Side-chain changes in a minibinder against a PqqD family protein

The target was a PqqD family protein from the Terrabacteria group.

Target sequence: MKISKEFMLREIAGEYIVVPTGQAVFRFMGLITVNEVGAFLWETLQNQACTEQQLTNLVCEMYQVEEKVARQDVEEFVKALKEREILE

Starting binder sequence: MSEKERKEQEETLELSAEVIIAVLNSMTEEEKEAAKTPAGSEHFIEFVEKLYALAEALVKTKSGKKAKRLLKEIGQIGKKLIRKLKKLIQ

Co-folded model of the target and the binder:
């Protein structure tokens, strides 16, 4: 899975805001935020395609948390982005 | 984050979304096509950035005078976006 080029992440007033661009502007369904872990996952998926397991492994390595915790965070992130058609 | 801060964040997101929807609905078909270009997308991002900051300030203000000024500024950045998009059409 990879992040669509029609969406950008911007840090605004201390929040990470997902902003639609191009064609996605006209499918706009509201703004959403992501947390610090979500911003890390976003940057990763913006640069390369990853599986959920690969993302889980990266979170474990970067944040030194148990796999179950990392997997839950990744699953929530992926679900939120799929609901908005952000993931390719 | 406190419950008050979480509520203000949600209100800021909702207010920003309402303004975005209104501006998108005001566009002509030519302006919509301009907004889809790389240059138009950059103008839209810039608009959203400014809008979110103003919306946050508006949600936090307790002053009717300051609120009126912030609403005027929000209107002005919306008009500026449309003006920039019109320039791309030419």

None of these binders was made or assayed, so every structure and outcome is a computed prediction.

In the first round we changed binder tyrosine 52 to phenylalanine, and the modelled interface deteriorated. Tyr52, on helix 3, had rested against the target's Ile12, Ala13 and Ile17. Only a hydroxyl group was removed, yet the variant could not be placed reliably on the target, leaving no new contacts to explain why. The starting design remained the reference, meaning the best design so far, on which each round built.

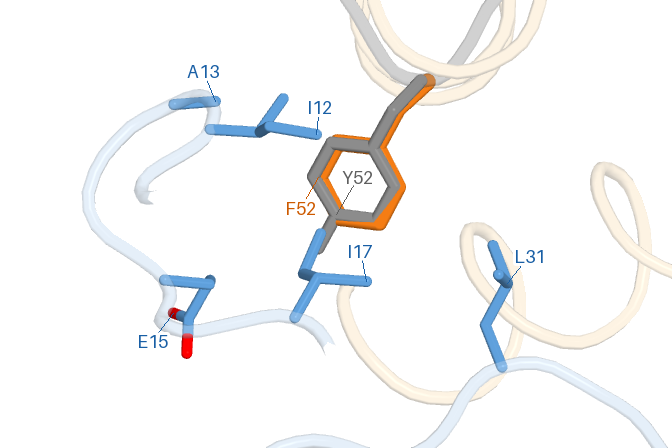
Tyrosine 52 to phenylalanine, with the old side chain gray, the new one orange, and target Ile12, Ala13, Glu15, Ile17 and Leu31 blue. Only one of the repeated predictions is pictured each time, with dashes for its possible hydrogen bonds; the description keeps to bonds found in a majority of the models.

Round two took valine 48 to alanine, also on helix 3. Again the modelled interface deteriorated. Val48 had touched the target's Val19, and with two methyl groups gone the binder's position became uncertain. We kept the valine.

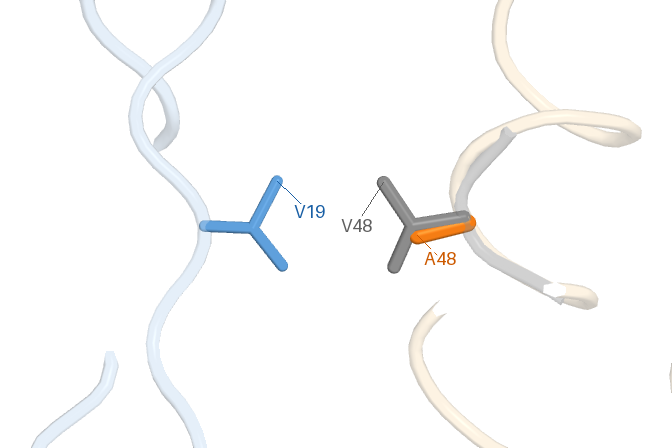
Valine 48 to alanine, overlaid on the reference pose beside target Val19.

Round three combined alanine 17 to arginine, isoleucine 45 to valine and tyrosine 52 to phenylalanine, and the modelled interface improved. On helix 1, Ala17 had lain against target Phe28, whereas the long arginine donated a hydrogen bond to the backbone of target Met29. Nearby, the binder's Ile20 and Ile21 left Phe28, while its Ile21 and Leu24 picked up Met29.

On helix 3, the shorter Val45 kept its contact with target Arg10 but lost Thr21. Phe52 stayed against target Ile12 and Ile17, good hydrophobic partners for a ring, and exchanged Ala13 for Glu15. Since Phe52 alone had been unfavorable, its companions may have altered or outweighed its effect, but no single mutation could take the credit. All three went into the new reference.

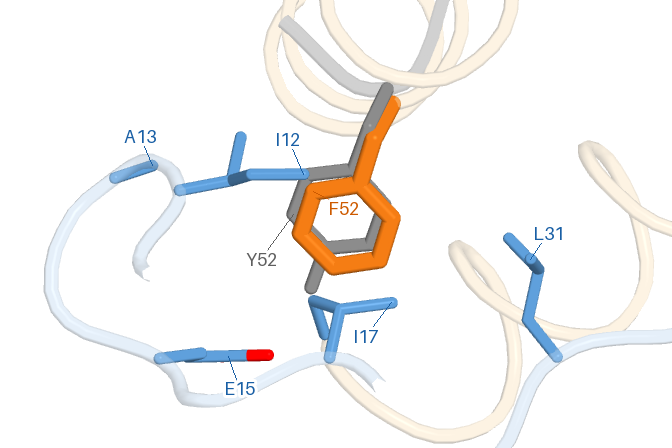
Tyrosine 52 to phenylalanine among target Ile12, Ala13, Glu15, Ile17 and Leu31.

With leucine 13 to tyrosine in round four, the modelled interface deteriorated sharply. Leu13, on helix 1, had nestled against target Leu31 and Thr33. The variant had no dependable binding position, perhaps because a rigid ring with a polar tip was too large for that spot. Leucine stayed.

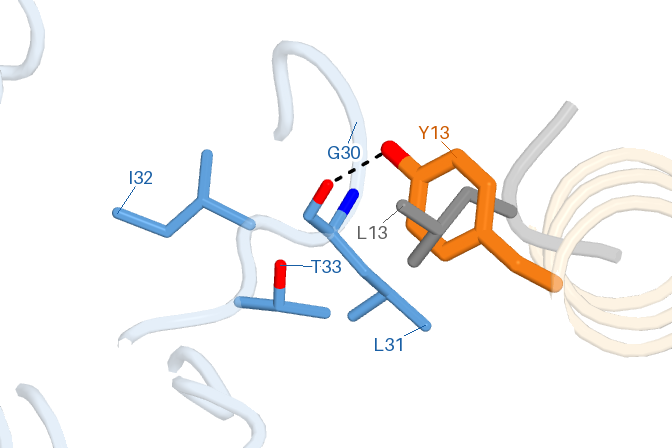
Leucine 13 to tyrosine beside target Gly30, Leu31, Ile32 and Thr33.

Round five returned to valine 48 to alanine, and the modelled interface improved greatly. In the reference, Val48 touched target Val19 and Leu31, while alanine touched only Val19. Helix 1 made gains, though: Leu13 reached target Ile32, Ile20 reached target Met29, and Gln9 formed a hydrogen bond to target Thr33 while giving up its packing against Glu15.

A smaller side chain may have let helix 1 settle more snugly on the target. The same mutation had hurt the starting design, so its benefit apparently depended on one or more of the changes from round three. Ala48 was carried forward.

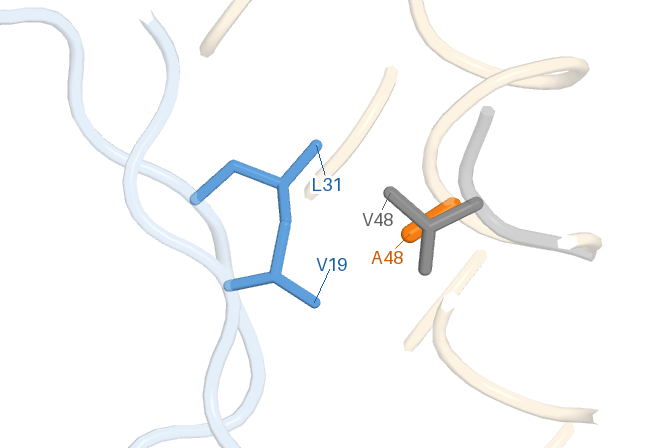
Valine 48 to alanine with target Val19 and Leu31.

In round six, phenylalanine 44 to isoleucine made the modelled interface deteriorate severely. The ring had extended from helix 3 across the target's Val19, Pro20 and Val25. Isoleucine is also hydrophobic, but probably lacked the reach and breadth to cover that patch. No trustworthy complex emerged, and we retained Phe44.

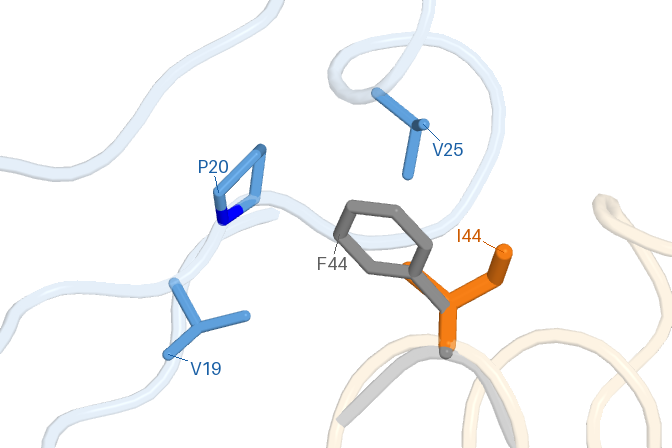
Phenylalanine 44 to isoleucine, overlaid on the reference pose with target Val19, Pro20 and Val25.

Round seven changed isoleucine 20 to proline. The modelled interface deteriorated badly, and the binder's placement was left in doubt. Ile20 had lain along the target loop at Met29, Gly30 and Leu31. Proline lacks the backbone hydrogen that a helix needs for hydrogen bonding, so it may have distorted helix 1 as well as removing packing. We discarded it.

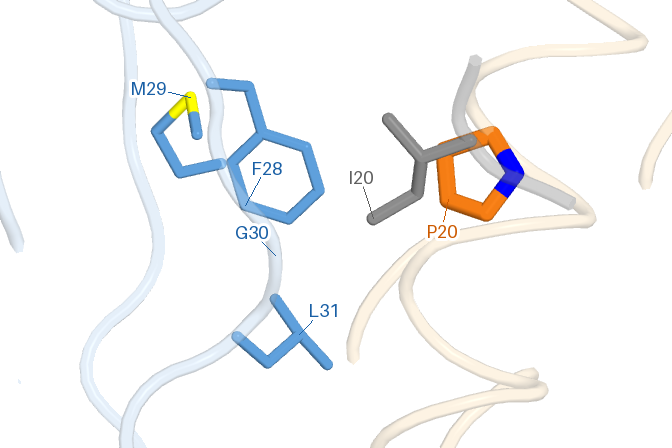
Isoleucine 20 to proline beside target Phe28, Met29, Gly30 and Leu31.

Round eight tried isoleucine 20 to tyrosine, and here too the modelled interface deteriorated greatly. Tyrosine fits a helix more readily than proline, but no convincing arrangement replaced the old loop contacts. Its bulk, or the cost of burying its hydroxyl, could have been responsible. The reference stood.

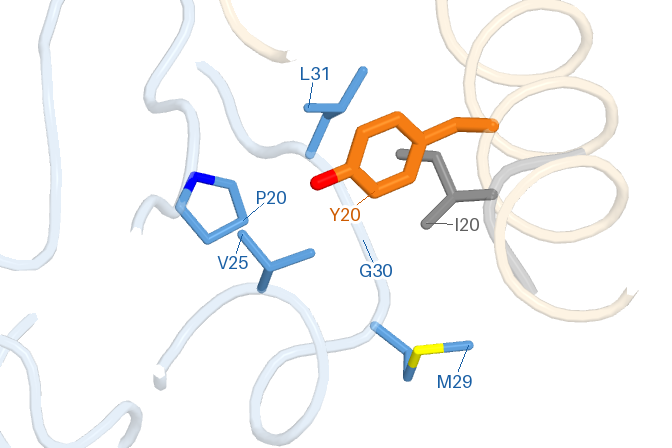
Isoleucine 20 to tyrosine with target Pro20, Val25, Met29, Gly30 and Leu31.

When round nine changed glutamate 56 to lysine, the modelled interface improved. Glu56, on helix 3, had held a negative charge close to the target's Glu15. Lysine formed a salt bridge with that glutamate and a hydrogen bond to the backbone of target Ala13. Turning repulsion into attraction plausibly outweighed the loss of a contact between binder Glu49 and target Ile12. Lys56 joined the reference.

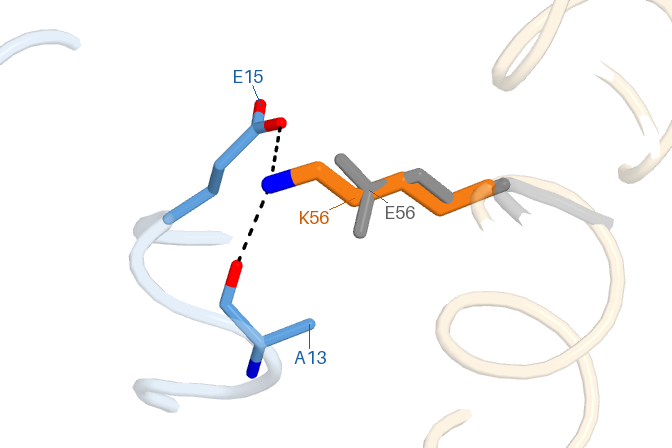
Glutamate 56 to lysine with target Ala13 and Glu15.

Round ten took isoleucine 20 to phenylalanine, and the modelled interface deteriorated. The ring kept the contacts with target Met29, Gly30 and Leu31 and added Pro20. However, binder Phe44 lost that same proline, and binder Ser41 lost its packing against target Thr21. The larger residue seemed to gain its contact at its neighbors' expense, and Ile20 remained.

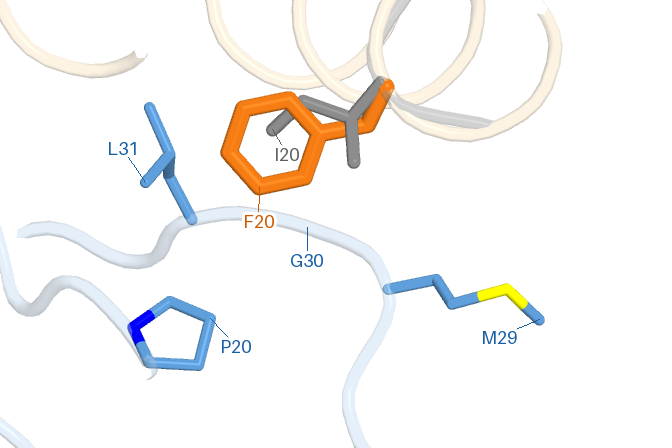
Isoleucine 20 to phenylalanine among target Pro20, Met29, Gly30 and Leu31.

Leucine 13 to tryptophan followed in round eleven, where the modelled interface deteriorated steeply. Leucine had fitted against target Leu31, Ile32 and Thr33. Tryptophan made a hydrogen bond to the backbone of that Leu31 but lost the packing. Together with the tyrosine result, this suggested a site poorly shaped for large aromatics. We kept leucine.

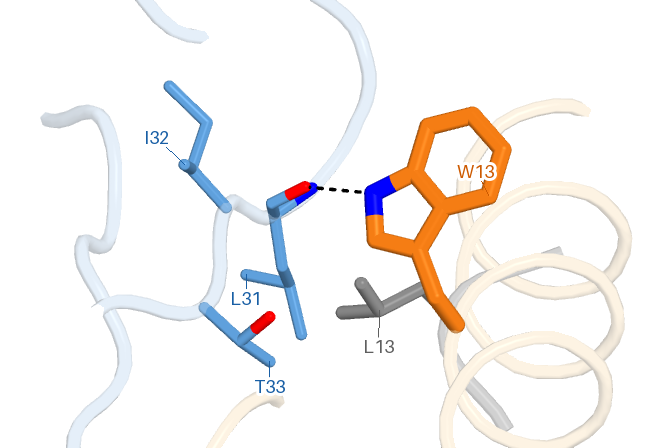
Leucine 13 to tryptophan beside target Leu31, Ile32 and Thr33.

Round twelve, alanine 57 to lysine, left the modelled interface essentially unchanged. Neither side chain made lasting contact with the target from this helix 3 position. Unlike its neighbor Lys56, the new lysine apparently had no partner for its charge, and it was not adopted.

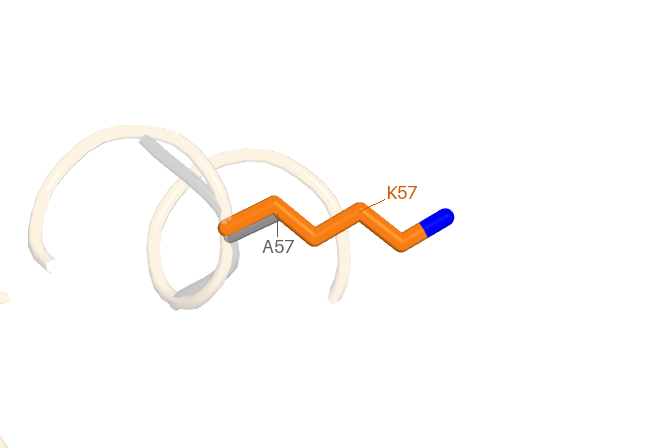
Alanine 57 to lysine, with no target residue near enough to be drawn.

Round thirteen brought together lysine 32 to phenylalanine, alanine 39 to glutamate and leucine 71 to lysine. The modelled interface deteriorated drastically, with no reliable placement. Lys32, on helix 2, had leaned on target Phe26, while Ala39 on helix 3 and Leu71 on helix 4 had no persistent target contacts. The new charges might have disturbed the binder's own fold, but the three effects could not be separated. None was kept.

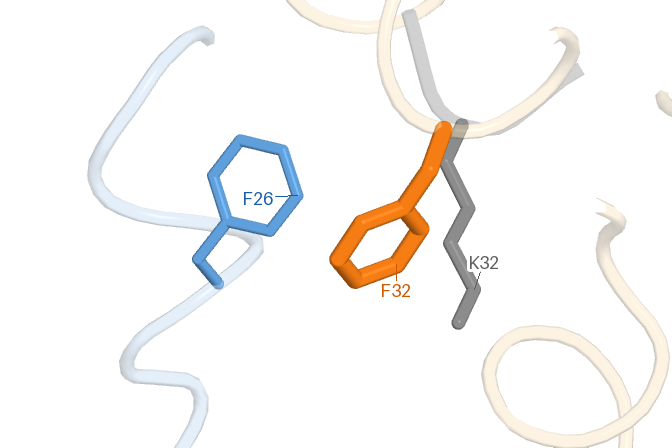
Lysine 32 to phenylalanine beside target Phe26.

In round fourteen we changed glutamate 11 to glutamine, alanine 35 to valine and histidine 43 to phenylalanine, and the modelled interface held about level. Binder positions 11 and 43 had no regular target partner before or after. On helix 2, Val35 touched target Phe26 as alanine had. Binder Val45 gained target Val19 while binder Met27 lost Phe26, possibly an even trade. The reference did not change.

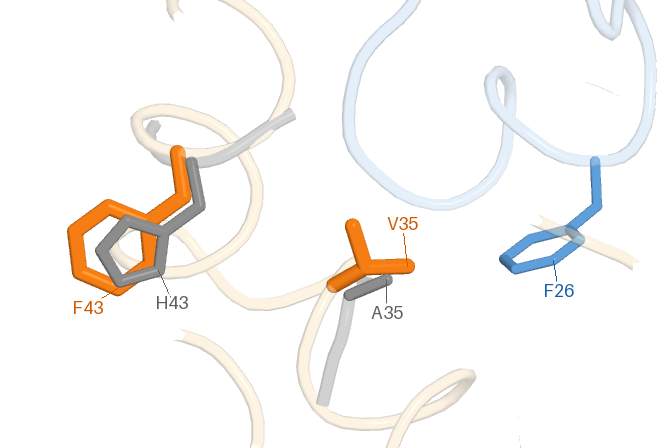
Alanine 35 to valine and histidine 43 to phenylalanine, with target Phe26.

After leucine 13 to isoleucine in round fifteen, the modelled interface was much the same. Isoleucine likewise met target Leu31, Ile32 and Thr33, suggesting that size and aliphatic character mattered more here than where the side chain branched. We continued with leucine.

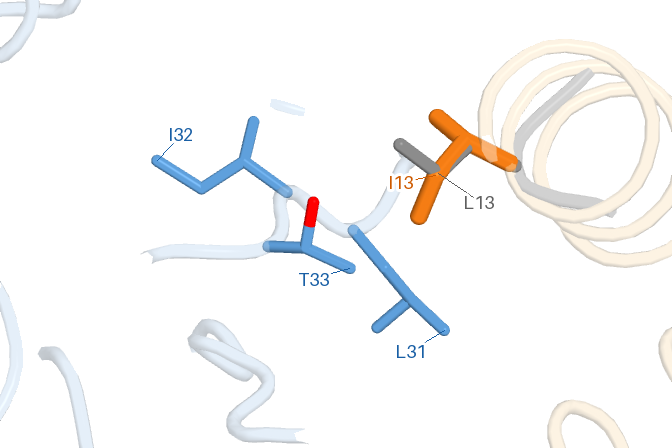
Leucine 13 to isoleucine with target Leu31, Ile32 and Thr33.

Round sixteen combined lysine 32 to phenylalanine, alanine 48 to methionine and lysine 56 to tyrosine. The modelled interface deteriorated heavily, and the binding position could not be trusted. Tyrosine could not reproduce the salt bridge to target Glu15, methionine added bulk beside target Val19, and phenylalanine again replaced the lysine lying against target Phe26. Any of these could have contributed, and all were dropped.

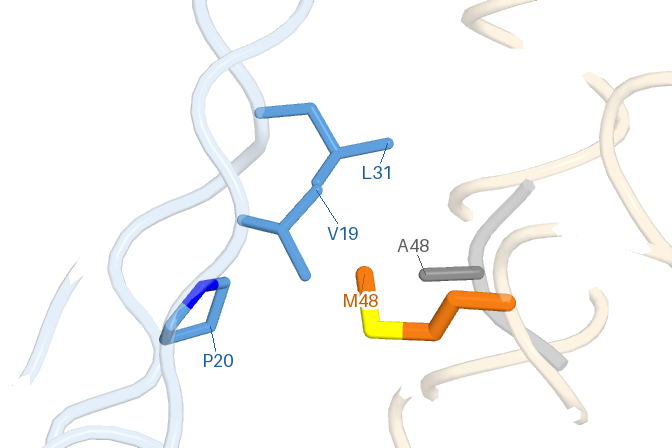
Alanine 48 to methionine beside target Val19, Pro20 and Leu31.

Round seventeen changed isoleucine 21 to lysine, and the modelled interface neither improved nor deteriorated appreciably. Lysine preserved this helix 1 contact with target Met29, presumably through the hydrocarbon part of its side chain. Binder Arg17 lost its hydrogen bond to the Met29 backbone at little apparent cost. Ile21 stayed in the reference.

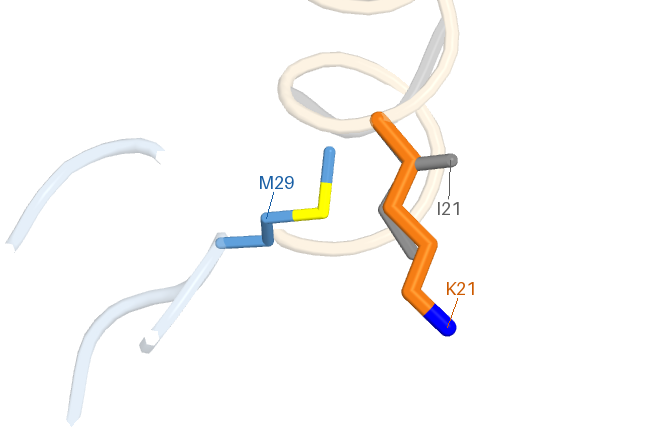
Isoleucine 21 to lysine with target Met29.

Arginine 17 to aspartate, in round eighteen, also left the modelled interface about as good as before. Arginine had hydrogen-bonded to the backbone of target Phe28 and Met29. Aspartate instead lay against target Phe28 and Gly30 and bonded to the backbone of Leu31. The binder's Ile20, Ile21 and Leu24 all gained target Phe28, while Ile20 and Leu24 lost target Met29, and Ile20 also lost Gly30. A loop backbone offers both donors and acceptors, which may explain why either charge was accommodated. We kept Arg17.

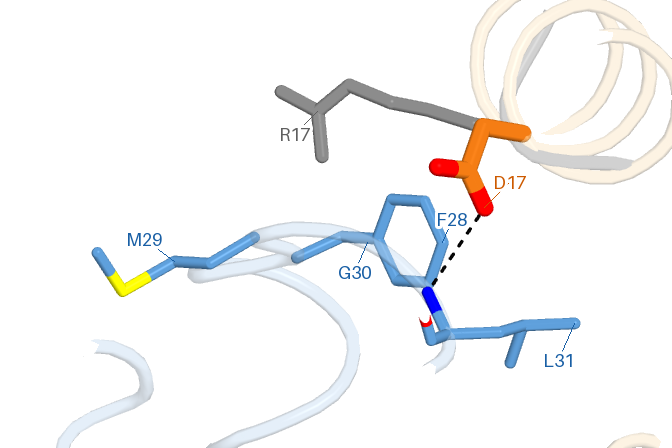
Arginine 17 to aspartate among target Phe28, Met29, Gly30 and Leu31.

Round nineteen joined arginine 17 to aspartate with lysine 36 to glutamate and phenylalanine 52 to arginine. The modelled interface deteriorated sharply, yielding no credible complex. Lys36, on helix 2, had stretched along target Gly22, Gln23 and Phe26, and Phe52 had sat among target Ile12, Glu15, Ile17, Leu31 and Thr33. Because Asp17 alone was tolerated, suspicion fell on the other two mutations or on the combination. A charge in place of that well-packed ring was one plausible cause. The reference was retained.

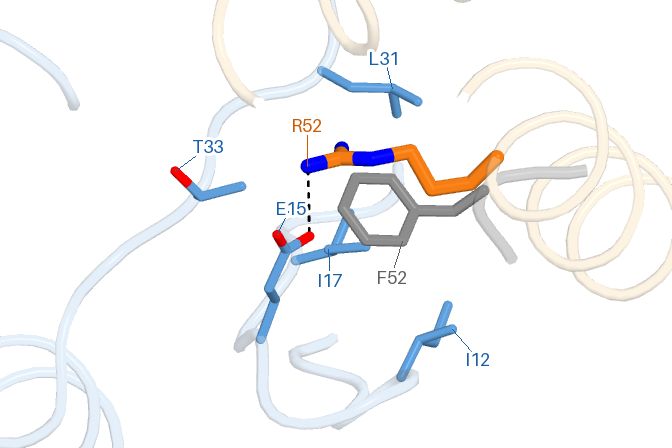
Phenylalanine 52 to arginine with target Ile12, Glu15, Ile17, Leu31 and Thr33.

The best design overall was the reference from round nine, carrying Arg17, Val45, Ala48, Phe52 and Lys56. Its interface was confidently modelled and greatly improved over the start.

Final binder sequence: MSEKERKEQEETLELSREVIIAVLNSMTEEEKEAAKTPAGSEHFVEFAEKLFALAKALVKTKSGKKAKRLLKEIGQIGKKLIRKLKKLIQ

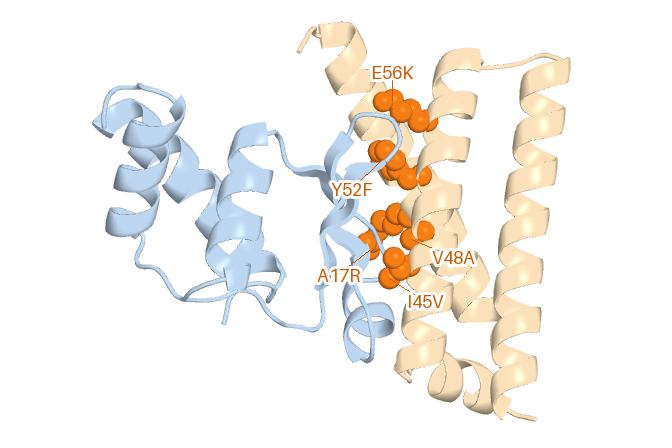
The final complex, with the target pale blue, the binder pale orange, and side chains that differ from the start as orange spheres.

So what did this target want from a binder? On helix 1, the predictions favored medium-sized aliphatic side chains: leucine or isoleucine at 13 against target Leu31, Ile32 and Thr33, and isoleucine at 20 against target Met29, Gly30 and Leu31. Binder positions 17 and 21 were more permissive, with 17 accepting either arginine or aspartate as a partner for the target backbone. The binder's Leu24, Met27, Lys32, Ala35 and Lys36 gathered around target Phe26, although none was varied alone.

On helix 3, the predictions favored a broad ring at 44 over target Val19, Pro20 and Val25, and a positive charge at 56 opposite target Glu15. Alanine was preferred at 48, but only in the design that already held Arg17, Val45 and Phe52. The best design also paired Glu49 with target Arg10 and set an aromatic ring at 52 against target Ile12 and Ile17.

The predictions argued against aromatics at binder positions 13 and 20, proline at 20, trading the ring at 44 for isoleucine, and a negative charge at 56. They also favored judging each side chain in its surroundings, since the same mutation could hurt one design and help another.